Reading a nanobody's interface with a capsid protein

We start with a 120-residue nanobody that lies against a helix and the neighbouring loops of its target, a capsid protein.

Target sequence: MYDPDTFIPYVWQHMPPEIQRPEAVTVDGRGGVTLDTYRRLATYAFAQAEQHLNVRFGLSLPDTVEDGSTLQFALSQLVAAYVLRRFSAYQALVKDMFANAYATLDEWAKQTLLEADMIAAPAFVEEEFDARFPEL

Starting nanobody: DVQLVESGGGLVQPGGSLRLSCAASGDVKNLLDAGWYRQAPGKQRELVATINILGGTEYADSVKGRFTISRDNAKNTVYLQMNSLRPEDTAVYYCNAVILGSRGKLGDYWGQGTLVTVSS

Modelled complex:
């Protein structure tokens, strides 16, 4: 599974500016979460993302995540939502962040499967994809 | 790297059965789309059957009702059960798979083929 510390710069792109990065937080509180708390939340978020992908698409997370990718964005937003959920002032934003993170994760999954169909023998590219995932 | 290895080919009489296996090994995070193709001497390679990651299948008209494609994701293996074999099924059978590697990169791989001969 991923190292949570490598995600911190990307996770904080989704955060309100007043929420401090975990390296600067010594005690869990109103201003942020400690590094230990952040690592637990991130690890939980990665497990939830993989379970979601597995159940809906049969996919597993890769061992590494490419910089700038849709997957990095989705995972970072999901971690941010779990961290921010600990602060009552942001519950409406948190709800939207969860929804968008899962939608972005689904987008990555659909793109991955579509690319696989395009690489495979040509007779099955777009028509087979539509039949496998009719709501997509 | 990834290797696909077919097995289960051989000589069989018309009306007989064979089961082909295709095992993927190496850097295999997910076995995605997979299929069986065949090439008879002097002919182009043609699609036989495909199976997607969720188990959805498609078949060439010439094999529907006689052949069944299946997969075992725990073993990274794809199978082709061939029943009611006919002389026109004689070909080298190739496994093809699209595989997601550990770095999130897709690759398209082919096995070296296994010969199926249907002759009296």
């Amino acid at each position: 599974m991923y190292d949570p510390d490598t995600f911190i710069p990307y996770v904080w792109q989704h955060m309100p500016p007043e929420i401090q990065r975990p390296e600067a937080v010594t005690v869990d509180g109103r201003g942020g979460v400690t590094l230990d708390t952040y690592r637990r939340l991130a690890t939980y978020a990665f497990a939830q993302a993989e379970q979601h992908l597995n159940v809906r698409f049969g996919l597993s997370l890769p061992d590494t995540v490419e910089d700038g990718s849709t997957l990095q964005f989705a995972l970072s937003q999901l971690v941010a939502a779990y961290v921010l959920r600990r602060f009552s002032a942001y519950q409406a934003l948190v709800k939207d962040m969860f929804a968008n993170a899962y939608a972005t994760l689904d987008e990555w999954a659909k793109q991955t499967l579509l690319e696989a169909d395009m690489i495979a023998a040509p007779a099955f590219v777009e028509e087979e994809f539509d039949a496998r995932f009719p709501e997509l | 790297d990834v290797q696909l290895v077919e097995s289960g080919g051989g000589l069989v009489q018309p009306g007989g059965s064979l089961r082909l296996s295709c095992a993927a090994s190496g850097d295999v995070k997910n076995l995605l789309d997979a299929g069986w193709y065949r090439q008879a001497p002097g002919k182009q390679r043609e699609l036989v059957a495909t199976i997607n990651i969720l188990g959805g299948t498609e078949y060439a008209d010439s094999v529907k009702g006689r052949f069944t494609i299946s997969r075992d994701n725990a073993k990274n293996t794809v199978y082709l059960q061939m029943n009611s074999l006919r002389p026109e099924d004689t070909a080298v059978y190739y496994c093809n798979a699209v595989i997601l590697g550990s770095r999130g990169k897709l690759g398209d791989y082919w096995g070296q083929g296994t010969l199926v001969t249907v002759s009296s």

Every structure and binding outcome here is predicted, and none is measured. Numbering runs sequentially along each chain, without an antibody scheme.

The binder's L32, V98 and L106 gather around A116 on the target helix. In CDR1, K29 forms a salt bridge with target D63, and N30 hydrogen-bonds to the nearby target backbone. In CDR2, I53 and L54 meet hydrophobic target residues, including L113 and F133.

Problem. True or false: V98I+D108N strengthens predicted binding.

Solution. False; predicted binding weakens. In the starting binder, V98 rests against target A116, I119 and A120, while D108 grazes I119. The variant cannot be placed reliably, and we cannot tell which mutation is responsible.

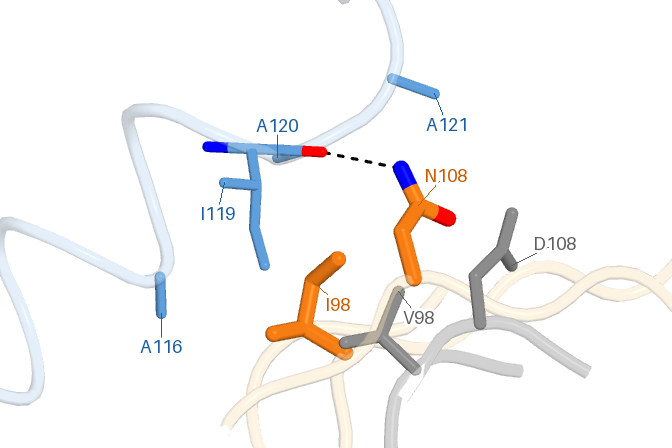
V98I+D108N near target A116, I119 and A120, with old side chains gray, new ones orange and target residues blue. Here and below, any dashes link polar atoms that lie close in one sampled model; the description keeps to bonds found in a majority of the models.

Problem. What is the verdict on L32I?

Solution. Beneficial, by prediction, and we keep it. Both side chains touch target A116, and binder D33 loses its hydrogen bond to the backbone of target D117. The contacts do not explain the gain, though isoleucine's shape may fit better.

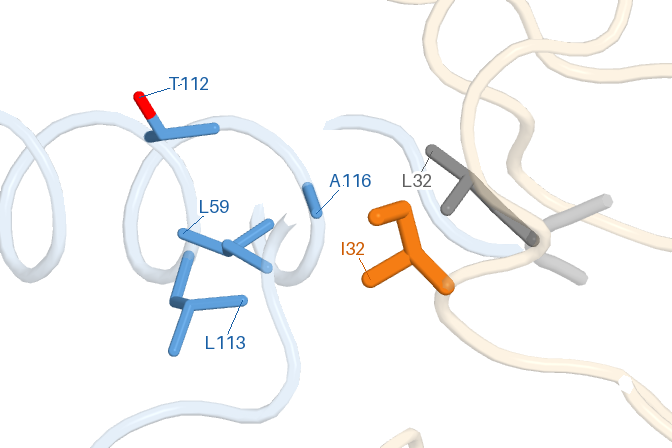
L32I beside target L59, T112, L113 and A116.

Problem. Determine whether binding rises after I32Q.

Solution. No, predicted binding falls sharply. Isoleucine touches target A116, whereas glutamine leaves the binder without a dependable placement. A polar amide probably suits this nonpolar surface poorly.

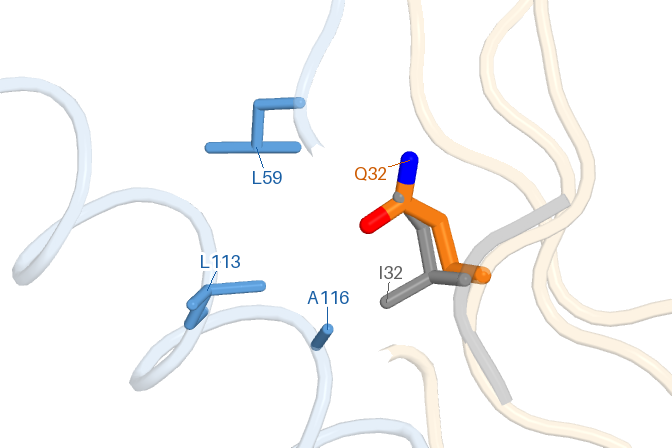
I32Q laid onto the earlier pose, near target L59, L113 and A116.

Problem. Does N52R weaken or strengthen binding?

Solution. It strengthens modelled binding and is carried forward. In the best design so far, N52 has no lasting contact. Arginine reaches target D117 to form a salt bridge and lies against target R132. These gains apparently outweigh repulsion between the arginines.

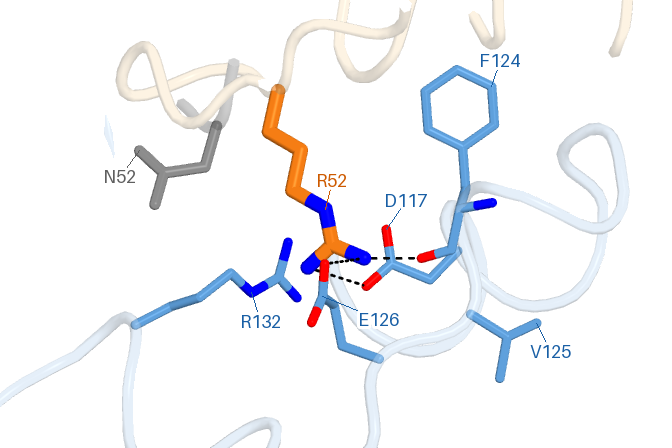
N52R with target D117, F124 and R132.

Problem. Explain whether K105N gains or loses affinity compared with the best design so far.

Solution. Neither; predicted affinity is about the same, and K105 stays. Its salt bridge to target E66 disappears in the variant, while binder Y37 gains a hydrogen bond to the backbone of target P122. Perhaps these offset each other, or the bridge contributes little.

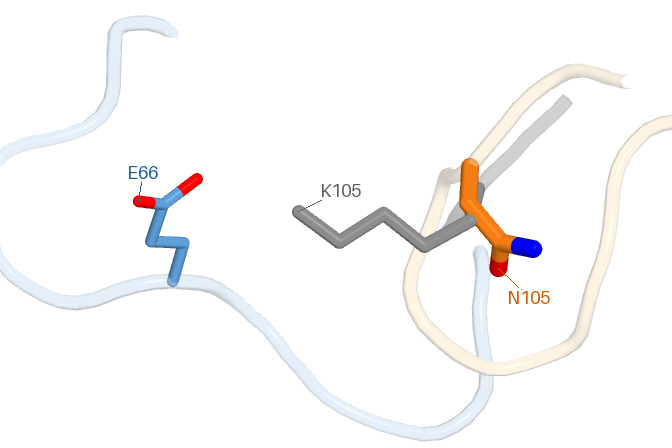
K105N beside target E66.

Problem. Do you think L54W leaves the target bound more firmly?

Solution. No, less firmly in the prediction. Leucine touches target F57 and F133, but tryptophan meets L113 instead. Binder I53 loses its own contact with target L113, and binder K105 loses its salt bridge. The large ring seems to disturb the surrounding fit.

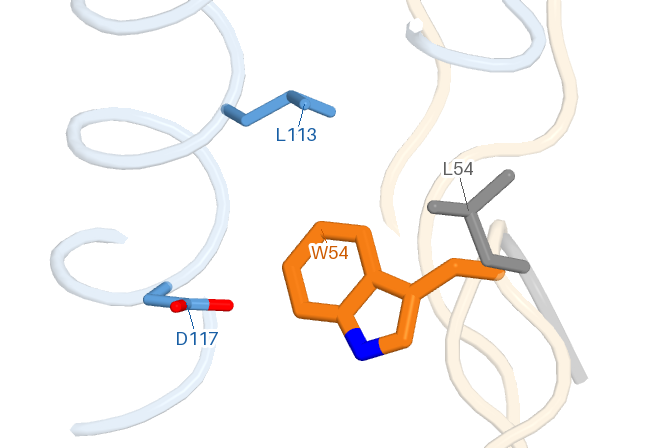
L54W near target L113 and D117, with the old binder laid onto the new pose.

Problem. True or false: E58F strengthens predicted binding.

Solution. False; it is predicted to become much weaker. Binder E58 only brushes target A123, yet the variant has no trustworthy placement. So slight a contact does not explain the loss.

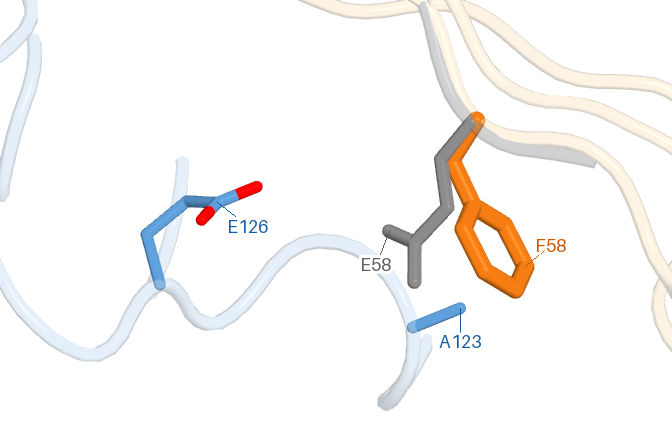
E58F laid onto the earlier pose, near target A123 and E126.

Problem. What is the verdict on I32M?

Solution. Strongly detrimental, as computed. Binder I32 now nestles against target L113 and A116, and with methionine no clear arrangement emerges. Methionine is also hydrophobic, so the site probably selects for shape as well.

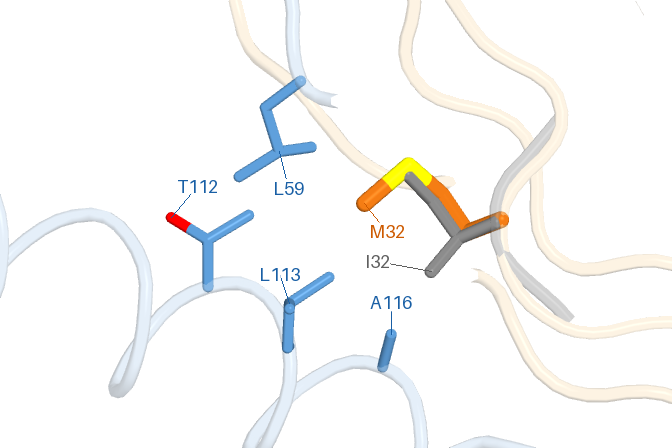
I32M overlaid on the earlier pose, beside target L59, L113 and A116.

Problem. Determine whether binding rises after N30V+L54I.

Solution. No, predicted binding drops steeply. Binder N30 hydrogen-bonds to the backbone of target G58 and S60, and binder L54 touches target F57 and F133. The variant's placement is uncertain. Valine's side chain cannot make those bonds, and isoleucine branches differently from leucine, so either mutation could be costly.

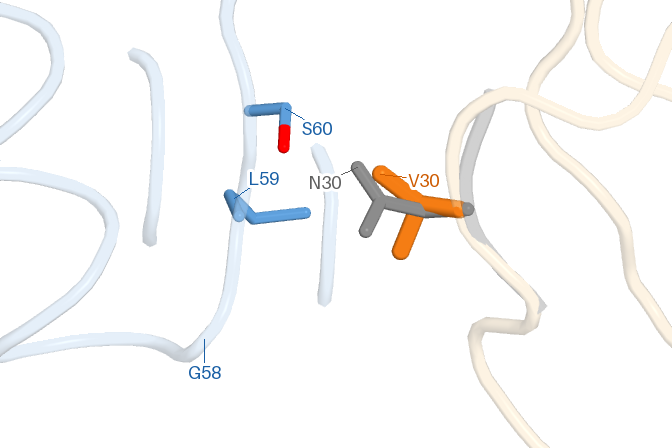
N30V laid onto the earlier pose, beside target G58, L59 and S60.

Problem. Does R52Y weaken or strengthen binding?

Solution. It greatly weakens modelled binding. Tyrosine cannot replace arginine's salt bridge to target D117, and the complex is no longer well defined. This suggests that positive charge helps here.

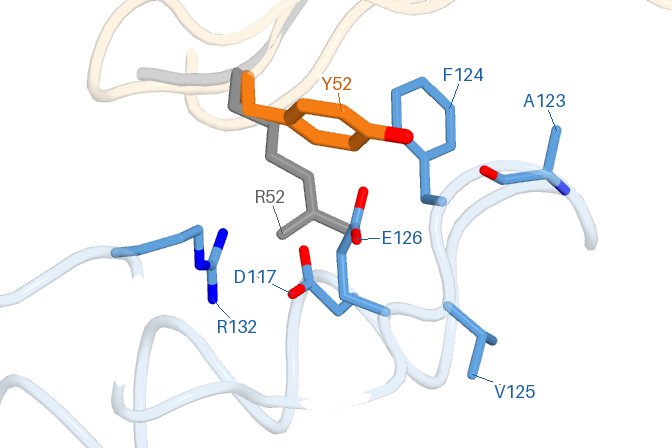
R52Y overlaid on the earlier pose, near target D117, F124 and R132.

Problem. Explain whether L106R gains or loses affinity compared with the best design so far.

Solution. It loses a great deal of predicted affinity. Leucine lies along the target helix at T112, E115 and A116, while the variant finds no convincing position. Even with acidic E115 nearby, a long, charged side chain seems a poor substitute.

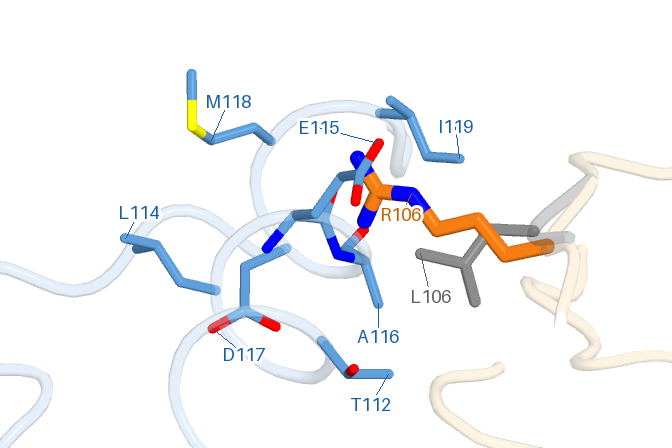
L106R laid onto the earlier pose, along target T112, E115, A116 and I119.

Problem. Would you expect I51V+R52Y to hold the target more firmly?

Solution. No, the predicted hold is far weaker. Binder I51 only skims target F124, whereas R52 pairs with target D117, and the variant cannot be positioned reliably. R52Y alone already causes a large loss, and trimming position 51 does not rescue it.

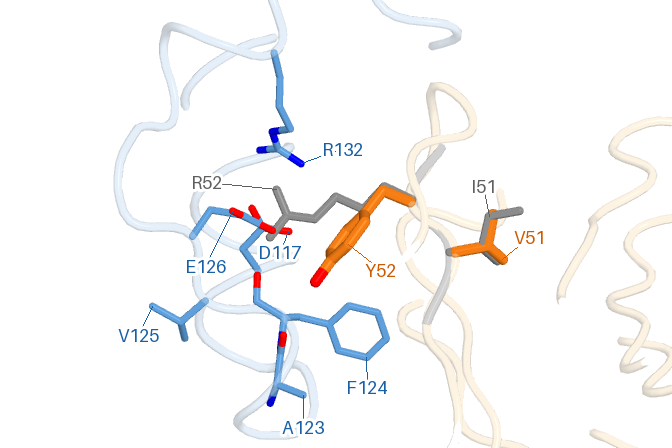
I51V+R52Y overlaid on the earlier pose, near target D117, F124 and R132.

Problem. True or false: L54Y+G107F strengthens predicted binding.

Solution. False; predicted binding is far weaker. Tyrosine keeps leucine's contact with target F57, loses F133, and touches R56, hydrogen-bonding to its backbone. Binder G107 grazes target I119, but phenylalanine finds no steady partner. The binder shifts, separating its Y37 from target A121 and its I53 from target L59. That disruption may outweigh the new bond, though we cannot assign it to either mutation.

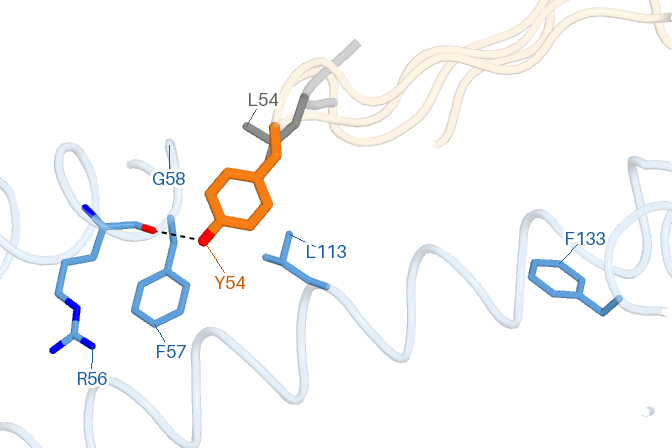
L54Y among target R56, F57, L113 and F133.

Problem. What is the verdict on L106Y?

Solution. Severely detrimental in the prediction. Leucine's fit against target T112, E115 and A116 gives way to an unresolved placement. With both arginine and tyrosine disfavored, this spot probably prefers a modest aliphatic side chain.

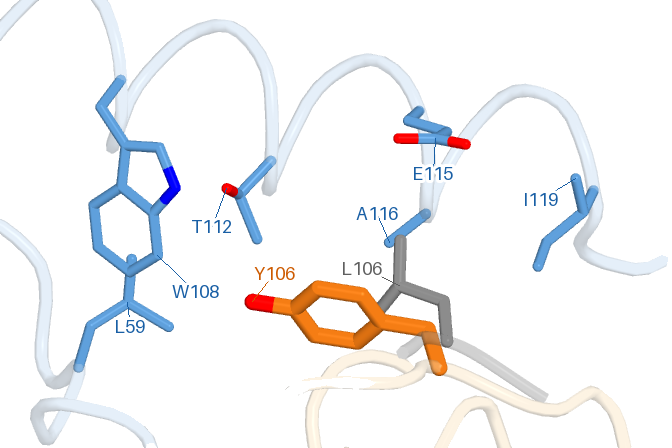
L106Y laid onto the earlier pose, near target T112, E115 and A116.

Problem. Determine whether binding rises after K29L+R52N.

Solution. No, computed binding falls a long way. The mutations remove the charges that pair with target D63 and D117, respectively, and no reliable complex emerges. The earlier L32I design has a defined placement and differs from this variant only at position 29, which suggests that the lysine matters.

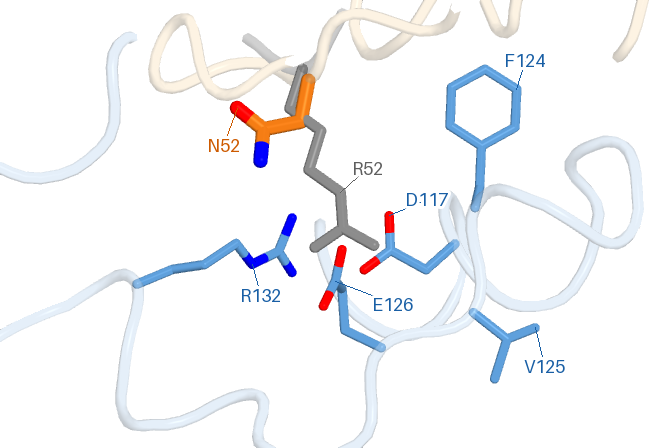
R52N overlaid on the earlier pose, near target D117 and R132.

Problem. Does L54T weaken or strengthen binding?

Solution. It weakens predicted binding drastically. Leucine reaches target F57 and F133, while the threonine variant has no settled position. Shorter and more polar, threonine probably covers those rings poorly.

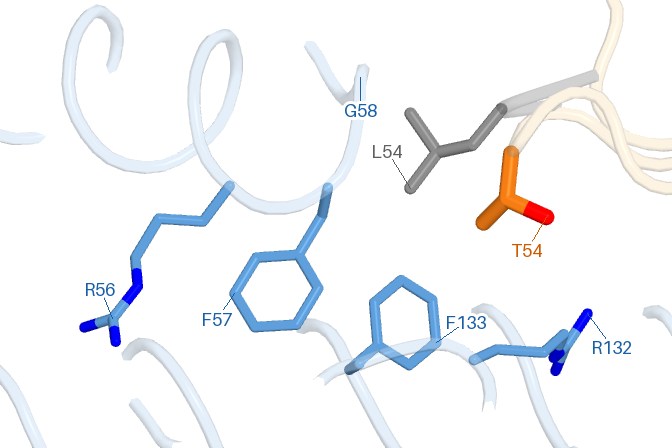
L54T laid onto the earlier pose, near target R56, F57 and F133.

Problem. Explain whether D108N gains or loses affinity compared with the best design so far.

Solution. It gains predicted affinity, and we keep it. Aspartate merely brushes target I119, but asparagine hydrogen-bonds to that residue's backbone. An amide can donate a hydrogen bond where a carboxylate cannot, which may explain the gain even though binder I32 loses contact with target A116.

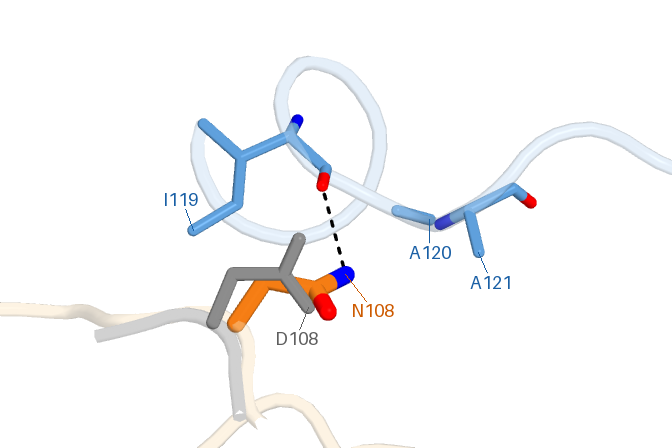
D108N beside target I119, A120 and A121.

Problem. What do you think: does V98I+S102K leave the target bound more firmly?

Solution. Yes, more firmly by prediction, and both mutations stay. Binder I98 retains valine's contacts with target A116 and I119 but loses A120. Binder K102 keeps serine's contact and backbone hydrogen bond with target D63, loses the bond to T64, and shows no salt bridge. Elsewhere, binder Q39 and P41 now meet target F129, and P41 also reaches L136. These framework contacts may account for the gain, but neither mutation can be credited alone. Notice that I98 and N108, unfavorable together in the first variant, now coexist, so the surrounding sequence appears to matter.

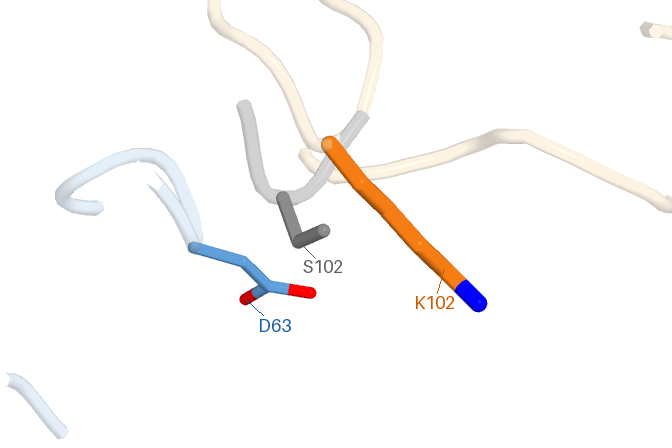
S102K beside target D63.

The best design overall carries L32I+N52R+V98I+S102K+D108N. It is predicted to bind far better than the start, with a confidently modelled interface.

Final nanobody: DVQLVESGGGLVQPGGSLRLSCAASGDVKNLIDAGWYRQAPGKQRELVATIRILGGTEYADSVKGRFTISRDNAKNTVYLQMNSLRPEDTAVYYCNAIILGKRGKLGNYWGQGTLVTVSS

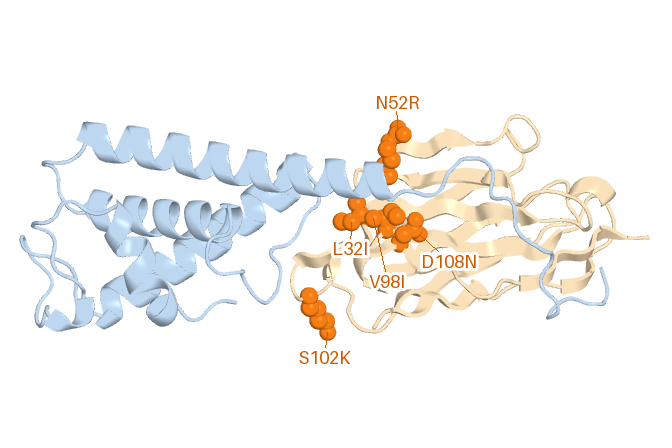
The whole final complex, with the target pale blue, the binder pale orange and side chains that differ from the start as orange spheres.

What, then, does this target want? The predictions favor medium-sized aliphatic side chains on its helix and the adjoining hydrophobic patch: binder I98 and L106 around target A116, I53 against target L59 and L113, and L54 against target F57. They also favor isoleucine at binder position 32 and arginine at 52, although neither shows a steady contact in the final complex.

Around that core, the favored design uses N30 and N108 to hydrogen-bond to the target backbone, K29 to pair with target D63, and the backbone of position 102 to hold the same loop. Its framework, including Y37, Q39, P41, R45, W110 and L115, receives the target's tail from A121 to L136.

The predictions argue against glutamine or methionine at binder position 32, aromatic replacements at 52, 54, 58 and 106, threonine at 54 and arginine at 106. They lean toward side chains of matching shape over added bulk, and toward selected charges, since the salt bridge from binder K105 can go with little predicted effect.